# Designing an antibody against Paenibacillus exosporium protein C

A proline in a loop of exosporium protein C, from Paenibacillus, is the landmark of this binding site, with several heavy-chain side chains of the starting antibody Fv gathered around it. All structures and changes in binding described here are computed, and none has been checked by experiment.

Target sequence: MVVNLLAATSSIPSRTAGGILPISVPITPQVAVLASANLTLPMDSPLDNRVELNATIGIAAIQNIPQVIFRLYRDGTPIFSSRQGLQNAAEQFYVIRLITADFNVPPGAHIYSLSVEVTGQNQPAAVAGPITLSALAFGPVSN

Starting design: VH: QVQLKESGPGLVAPSQSLSITCTVSGFSLTDFTVNWVRQPPGKGLEWLGMINMEGNAAYNSALKSRLSISKDNSKSQVFLKMNSLHTDDTARYYCARDNLLAFAYWGQGTTLTVSS VL: DIQMTQSPASLSASVGETVTITCRASGNIYKQLAWYQQKQGKSPQLLVYYVNRLADGVPSRFSGSGSGTQYSLKINSLQPEDFGSYYCQHNYIAPYTFGGGTKLEIK

Structure prediction before any mutation:
Amino acid sequence: MVVNLLAATSSIPSRTAGGILPISVPITPQVAVLASANLTLPMDSPLDNRVELNATIGIAAIQNIPQVIFRLYRDGTPIFSSRQGLQNAAEQFYVIRLITADFNVPPGAHIYSLSVEVTGQNQPAAVAGPITLSALAFGPVSN
Amino acid sequence: QVQLKESGPGLVAPSQSLSITCTVSGFSLTDFTVNWVRQPPGKGLEWLGMINMEGNAAYNSALKSRLSISKDNSKSQVFLKMNSLHTDDTARYYCARDNLLAFAYWGQGTTLTVSS
Amino acid sequence: DIQMTQSPASLSASVGETVTITCRASGNIYKQLAWYQQKQGKSPQLLVYYVNRLADGVPSRFSGSGSGTQYSLKINSLQPEDFGSYYCQHNYIAPYTFGGGTKLEIK
């Protein structure tokens, strides 16, 4: 199927592991927003569209075996979530990829955001980078 | 159109309990976190707590022993309950929708006066 | 808990002037900072979020800046409707505390 690229955006708060001061992962229902990116679809965009999302997160277990939840949002509405168990000790550091699509996105300005939270007490985790978020919007070629 | 509206008793005696209802429209409580904020007369804004999409709540630690936040998704209502009221709890109480990065939509607020 | 220190507490300015309000966080809030305007007897209204992104319908004379612990709201070419109170807020980690407010009075 032939498609048009309607819009693209990225947010790269960190390109490197350990390149930022670690962000402590808060306990549910609190979240830490790791990245946000503006995506503006042209006003004539077809509603039959999709936005492909990619995120990369460097994260570490600090103590015990944390379970972390990553979420992606459009304009504050959750559109994707995942769980990741983290080991500490030698396998402490992880690079997590999140890949999904959002569909039928209205024309105009949107914000895609990435958050993290940890479940359970005394299960600390920290984000030390990298942190990337990108969004690519595609629509059908018009007649 | 996103709207939030608070309703409460207006005047309450000290040591009694408060119940304020936030009725929402234009969005589902399964999609957004709702926050509670209060403002004493002539003073600034104080965050009270929140309830997320799944019904998990968190509270301002200074008030946690007296606060309870719950919701009814089918009625589009969020409830704030506060026990053991003091005159210092006199304030305008707001609910606000959390758009993750900010509170973009606020109710008009409802005034609570705690007085003997 | 992260505390927000906002200054000045009050400010008088004439129409057409440019004013700046500052907000300092007691710890890094990773650009998760919003600004609200509150007119007398009304609810707060969002002006700026994620440091420098304008809410819908907010005039371009408003702008935000900052990173780490230091943030500012700038109002260019002040208009009569801009008088009121302004609050910063972080939304990084609960409690989502507000600054003490700035009352902007028009001369």
């Amino acid at each position: 199927m032939v498609v048009n690229l309607l819009a693209a955006t990225s947010s790269i708060p960190s390109r490197t592991a350990g390149g930022i001061l670690p962000i402590s992962v808060p306990i549910t229902p609190q979240v830490a927003v790791l990245a946000s990116a503006n995506l503006t679809l042209p006003m004539d965009s077809p509603l039959d569209n999709r936005v492909e999302l990619n995120a990369t997160i460097g994260i570490a277990a600090i103590q015990n075996i944390p379970q972390v939840i990553f979420r992606l949002y459009r304009d504050g509405t959750p559109i994707f979530s995942s769980r990741q168990g983290l080991q500490n000790a030698a396998e402490q550091f992880y690079v997590i990829r999140l890949i999904t699509a959002d569909f039928n996105v209205p024309p105009g300005a949107h914000i895609y955001s990435l958050s993290v939270e940890v479940t359970g007490q005394n299960q600390p985790a920290a984000v030390a980078g990298p942190i990337t978020l990108s969004a690519l919007a595609f629509g059908p070629v018009s007649n | 159109q996103v709207q939030l509206k608070e309703s409460g008793p207006g005047l309450v005696a000290p040591s009694q309990s408060l119940s304020i209802t936030c009725t929402v429209s234009g969005f589902s409580l399964t999609d957004f976190t709702v926050n509670w904020v209060r403002q004493p007369p002539g003073k600034g804004l104080e965050w009270l707590g929140m309830i997320n999409m799944e019904g998990n709540a968190a509270y301002n630690s200074a008030l946690k022993s007296r606060l309870s936040i719950s919701k009814d998704n089918s009625k589009s209502q969020v409830f704030l309950k506060m026990n053991s009221l003091h005159t210092d709890d006199t304030a305008r109480y707001y609910c606000a929708r959390d758009n993750l990065l900010a509170f973009a939509y606020w109710g008009q607020g409802t005034t609570l006066t705690v007085s003997s | 808990d992260i505390q927000m220190t906002q200054s000045p507490a009050s400010l008088s300015a004439s129409v057409g002037e440019t004013v700046t309000i500052t907000c300092r966080a007691s710890g890094n809030i990773y650009k998760q900072l919003a600004w609200y305007q509150q007119k007398q007897g009304k609810s707060p209204q969002l002006l700026v979020y994620y440091v420098n992104r304008l809410a819908d319908g907010v005039p371009s004379r408003f702008s935000g800046s900052g990173s780490g612990t230091q943030y500012s709201l700038k109002i260019n070419s002040l208009q009569p409707e801009d008088f009121g109170s302004y609050y910063c807020q972080h939304n990084y980690i609960a409690p989502y505390t507000f600054g003490g407010g700035t009352k902007l009075e028009i001369k």

Numbering runs sequentially along each chain. Antibody residues are marked heavy or light, and all others belong to the target. Each round alters the parent sequence, meaning the best design so far.

At the start, heavy M50, N52, N56 and A58 surround target P29, and heavy E54 forms a salt bridge with target R71. Heavy L100 and L101 cover target strand residues V33, Y73 and I111, while light R53 hydrogen-bonds to target N38.

## Round 1: light A94F

Q: What happens when light A94F puts an aromatic ring in CDR-L3?

A: The substitution is predicted to boost binding greatly, and it enters the parent sequence. The alanine simply rests against target Q30, whereas the phenylalanine keeps that contact and adds a backbone hydrogen bond to it. Elsewhere, heavy L101 and light R53 gain contact with target S36, while some heavy-chain contacts with P29, Q30 and T77 disappear. The larger side chain may therefore help by reseating the antibody as well as by covering the loop.

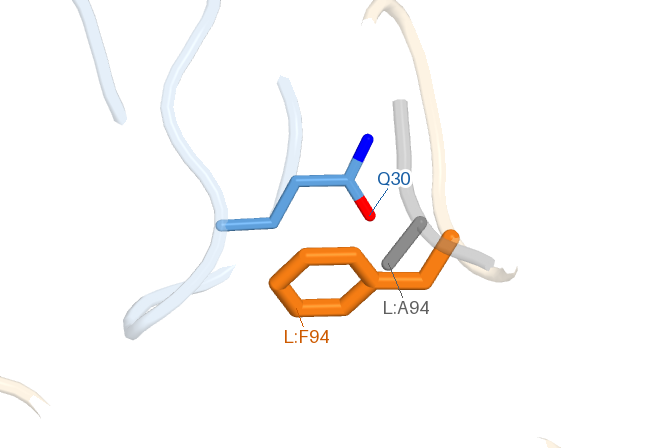
Light A94F beside target Q30, with the old side chain gray, the new one orange and the target blue. Throughout, dashed lines are the polar contacts of just the one model drawn; a bond that most other predictions lack is treated as absent in the text.

## Round 2: light Y30F and F94Y

Q: How does the design respond to losing a hydroxyl through light Y30F and gaining one through light F94Y?

A: It ranks far lower, so the parent sequence stays. In the parent, light Y30 of CDR-L1 lies against target L21 and I23 and hydrogen-bonds to the backbone of P22, while light F94 holds target Q30. The variant cannot be placed reliably on the target. Losing the hydrogen bond or making the CDR-L3 ring more polar could be costly, but the two effects cannot be separated.

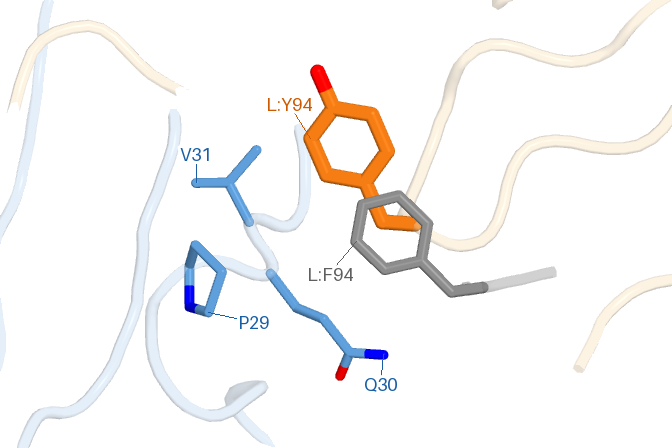
Light F94Y with target P29, Q30 and V31.

## Round 3: light F94K

Q: What does a flexible, positively charged side chain do in light F94K?

A: Predicted binding is sharply reduced, and the phenylalanine remains. The parent's packing and backbone hydrogen bond at target Q30 give way to a model with no dependable binding arrangement. This position probably prefers a nonpolar side chain, since shielding a charge from water is costly.

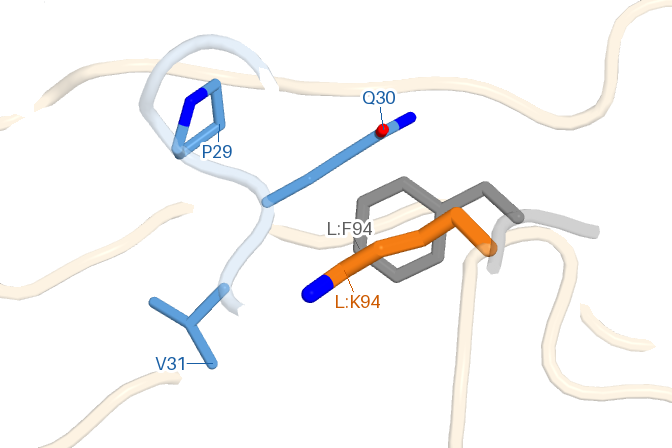
Light F94K near target P29, Q30 and V31.

## Round 4: heavy E54P

Q: How does heavy E54P, in CDR-H2, affect the design?

A: The variant is predicted to bind much more weakly and is dropped. In this parent the glutamate only grazes target R71, and the proline makes no lasting contact. So faint a contact hardly explains the size of the loss. The negative charge may still attract R71, or proline may distort the antibody loop.

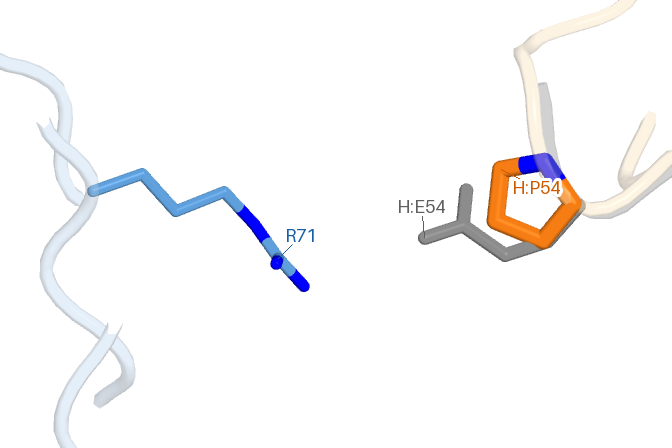
Heavy E54P with target R71.

## Round 5: light I93V

Q: What follows when light I93V shortens a CDR-L3 side chain by one carbon?

A: The design ranks lower, leaving the parent sequence as it is. Both side chains lie against target Q30, so the local contact offers no explanation. Farther away, heavy M53 moves from target P78 to R71, heavy L101 leaves target S36, and heavy N52 regains target P29. These shifts suggest a change in overall fit.

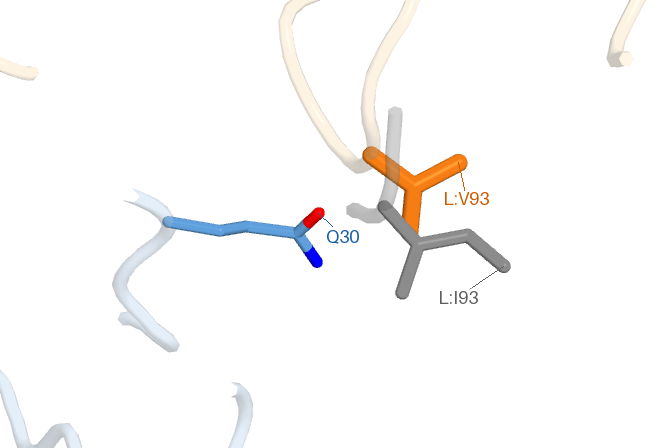
Light I93V next to target Q30.

## Round 6: heavy D31S

Q: What is the effect of removing a CDR-H1 charge with heavy D31S?

A: Predicted binding is essentially unchanged, and the substitution is not adopted. The aspartate rests on target T77, while the serine only brushes G76, T77 and P78. Neither the charge nor that contact appears to contribute much.

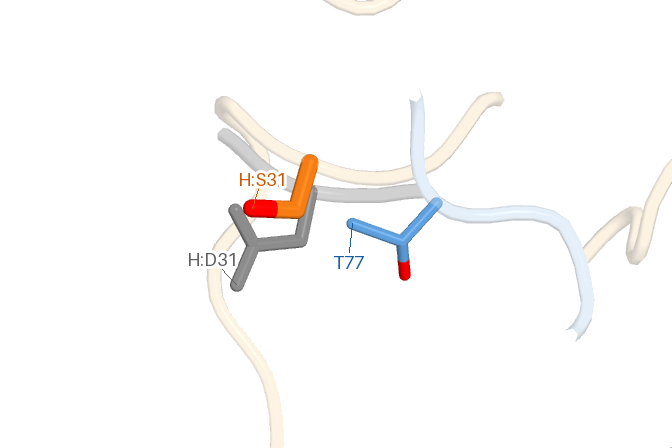
Heavy D31S beside target T77.

## Round 7: light R53H

Q: How does light R53H, exchanging a long side chain for a compact ring in CDR-L2, fare?

A: This variant is predicted to bind more tightly and becomes the parent sequence. The arginine hydrogen-bonds to target S36, including its backbone, and to N38. Histidine gives up S36, keeps the bond and packing at N38, and reaches I111. Light F94 and heavy N52 also gain contact with target P29. A compact, largely neutral ring may suit these uncharged strand residues better, even at the cost of hydrogen bonds.

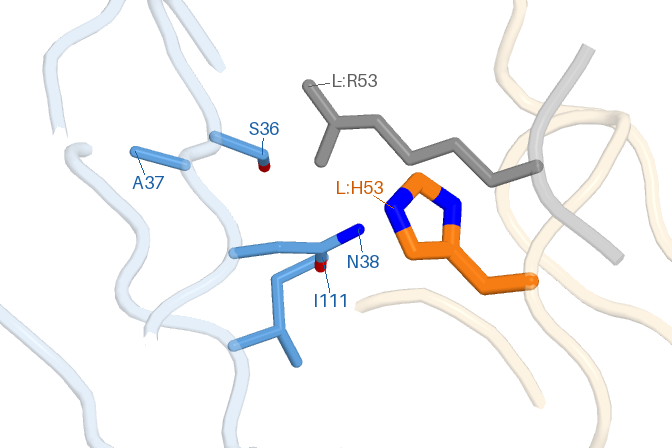
Light R53H with target S36, A37, N38 and I111.

## Round 8: heavy N52M and N99Y

Q: What happens when heavy N52M and heavy N99Y replace two asparagines with larger residues?

A: Together they are predicted to diminish binding severely, and neither is kept. In the parent, heavy N52 sits against target P29, and heavy N99 of CDR-H3 lightly touches target D75 and G76. The variant yields no trustworthy complex. Crowding at either target loop is plausible, but neither substitution can be singled out.

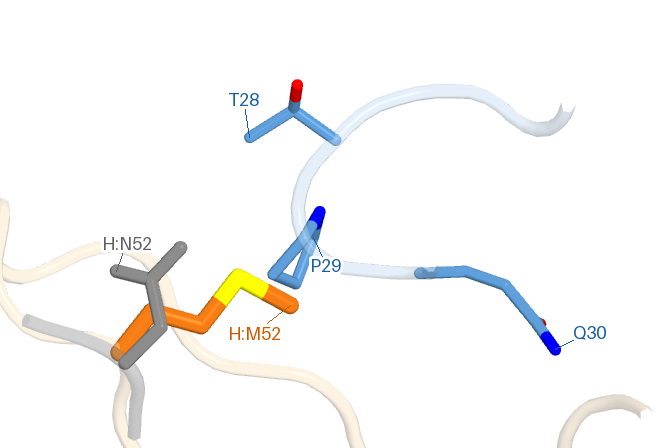
Heavy N52M, laid onto the earlier design's pose, with target T28, P29 and Q30.

## Round 9: heavy T33P and light I93V

Q: What results from pairing heavy T33P, in CDR-H1, with light I93V?

A: Predicted binding is improved, and both substitutions join the parent sequence. The contacts do not show why. Heavy position 33 has no stable target contact before or after, light V93 meets target Q30 as the isoleucine does, and light Y92 loses a backbone hydrogen bond to that residue. Proline may steady CDR-H1, but it is not tested alone, and the valine's loss in round 5 comes from a different parent. The credit belongs to the pair.

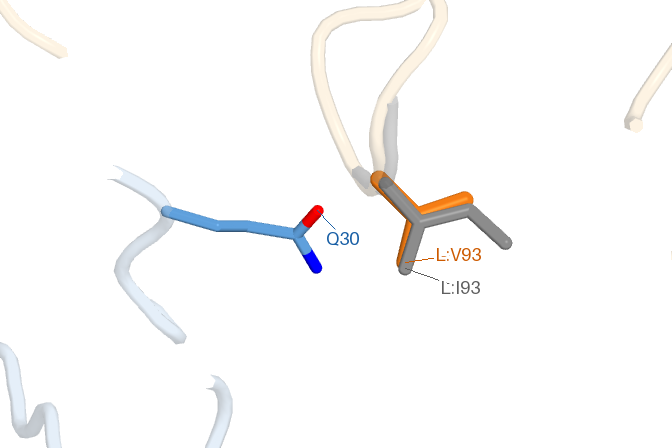
Light I93V with target Q30.

## Round 10: heavy A57T and light H53R

Q: How does heavy A57T in CDR-H2 behave alongside light H53R, which restores the arginine?

A: The combination ranks far lower and is set aside. In the parent, heavy A57 just reaches target P29, and light H53 lies against target N38 and hydrogen-bonds to it. The variant's placement is too uncertain to reveal new contacts, and this round alone cannot assign the loss to either substitution.

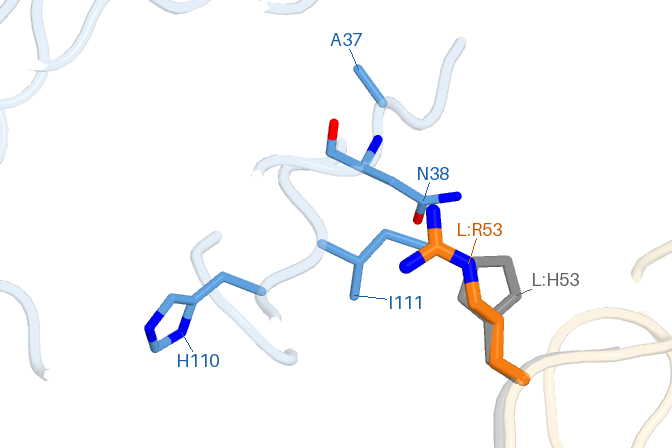
Light H53R, laid onto the earlier design's pose, with target A37, N38, H110 and I111.

## Round 11: heavy A57T

Q: What does heavy A57T do by itself?

A: The design ranks about level with the parent sequence, which is retained. Threonine, like alanine, only skims target P29, although neighbouring heavy A58 loses its contact there. This points to light H53R as the likely cause of the loss in round 10, consistent with round 7, though an effect of the combination remains possible.

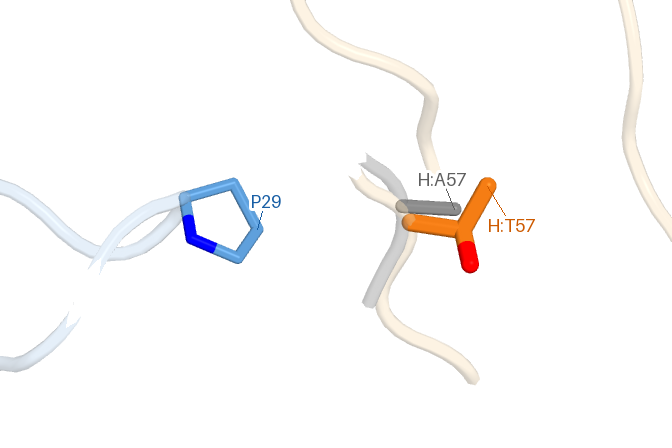
Heavy A57T near target P29.

## Round 12: light F94L

Q: How does an aliphatic side chain compare with the ring in light F94L?

A: The leucine variant is predicted to bind more weakly, so phenylalanine stays. Leucine preserves the packing against target P29 and Q30 and the backbone hydrogen bond to Q30. Nearby, heavy N52 gains a hydrogen bond to target T28, and heavy A58 leaves target P29. With the same partners at light position 94, the difference may lie in how fully a broad, flat ring covers the loop.

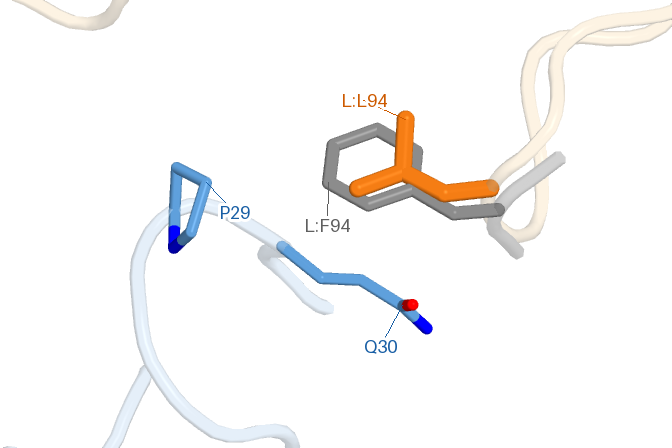
Light F94L with target P29 and Q30.

## Round 13: heavy M50F

Q: What happens when heavy M50F brings an aromatic ring into CDR-H2?

A: Predicted binding is greatly reduced, and the methionine is kept. Both residues touch target P29, but light V93 loses its contact with target Q30 in the variant. A rigid ring may shift the target loop where flexible methionine can mould to it.

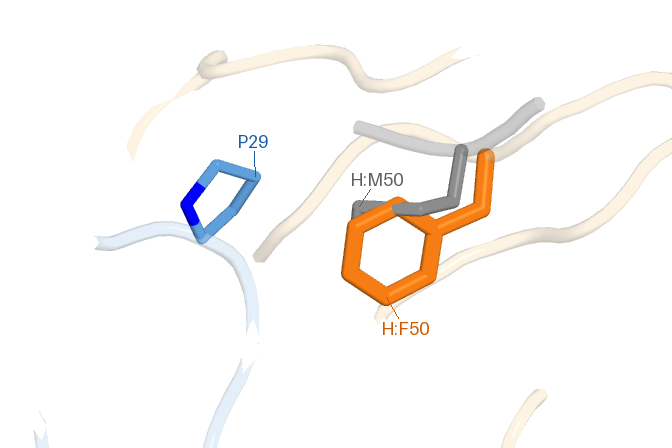
Heavy M50F beside target P29.

## Round 14: heavy N56Y

Q: What does an aromatic ring do farther along CDR-H2, in heavy N56Y?

A: Predicted binding stays about the same, and the parent sequence stands. Tyrosine lies against target T28 and P29 just as asparagine does. The position seems to have room for extra bulk without benefiting from it.

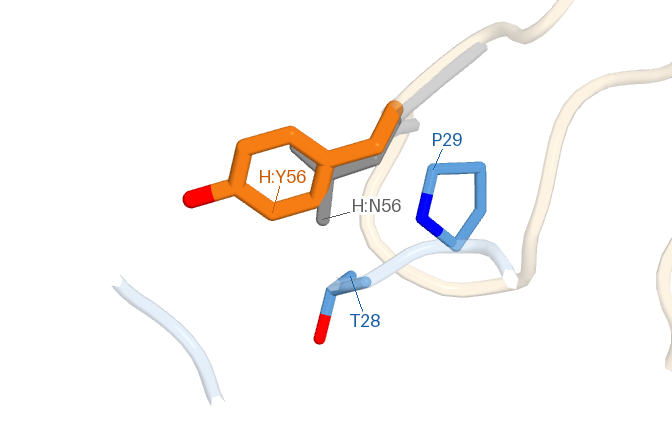
Heavy N56Y with target T28 and P29.

## The final design and what the target wants

The best design comes from round 9. It carries heavy T33P with light R53H, I93V and A94F, ranks far higher than the start, and has a confidently modelled interface.

Final design: VH: QVQLKESGPGLVAPSQSLSITCTVSGFSLTDFPVNWVRQPPGKGLEWLGMINMEGNAAYNSALKSRLSISKDNSKSQVFLKMNSLHTDDTARYYCARDNLLAFAYWGQGTTLTVSS VL: DIQMTQSPASLSASVGETVTITCRASGNIYKQLAWYQQKQGKSPQLLVYYVNHLADGVPSRFSGSGSGTQYSLKINSLQPEDFGSYYCQHNYVFPYTFGGGTKLEIK

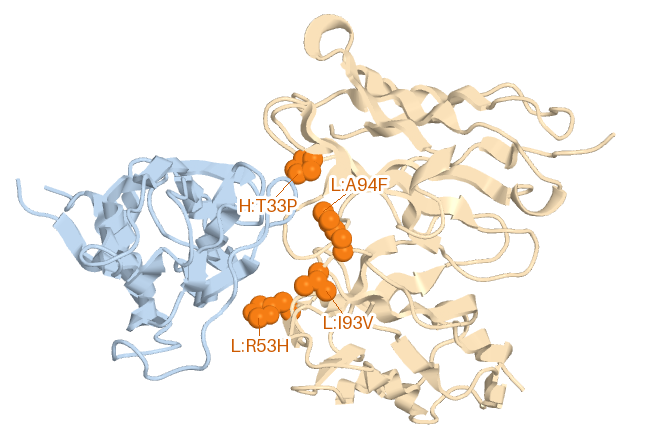
The whole final complex, with the target pale blue, the binder pale orange and the side chains that differ from the start as orange spheres.

The predictions favor a close fit around the target loop at P29 and Q30. At light position 94, phenylalanine is preferred to alanine, leucine and lysine. Heavy M50, N52, N56 and A58 surround the proline, with flexible methionine strongly preferred to phenylalanine at heavy position 50. Light V93 meets target Q30, but is favored only as tested together with heavy T33P.

On the strands, the predictions favor a compact hydrogen-bonding residue, light H53, opposite target N38, and an acidic one, heavy E54, which forms a salt bridge with target R71 in the final model. Heavy L100 and L101 give hydrophobic cover to target V33, Y73 and I111, although no alternatives are tested there. Heavy N99 hydrogen-bonds to the backbone of target D75. The substitutions tried at heavy positions 31, 56 and 57 make little difference.

The predictions argue against lysine at light 94, a return to arginine at light 53, proline at heavy 54 and phenylalanine at heavy 50. They also disfavor two pairs whose members are not tested separately: light Y30F with F94Y, and heavy N52M with N99Y.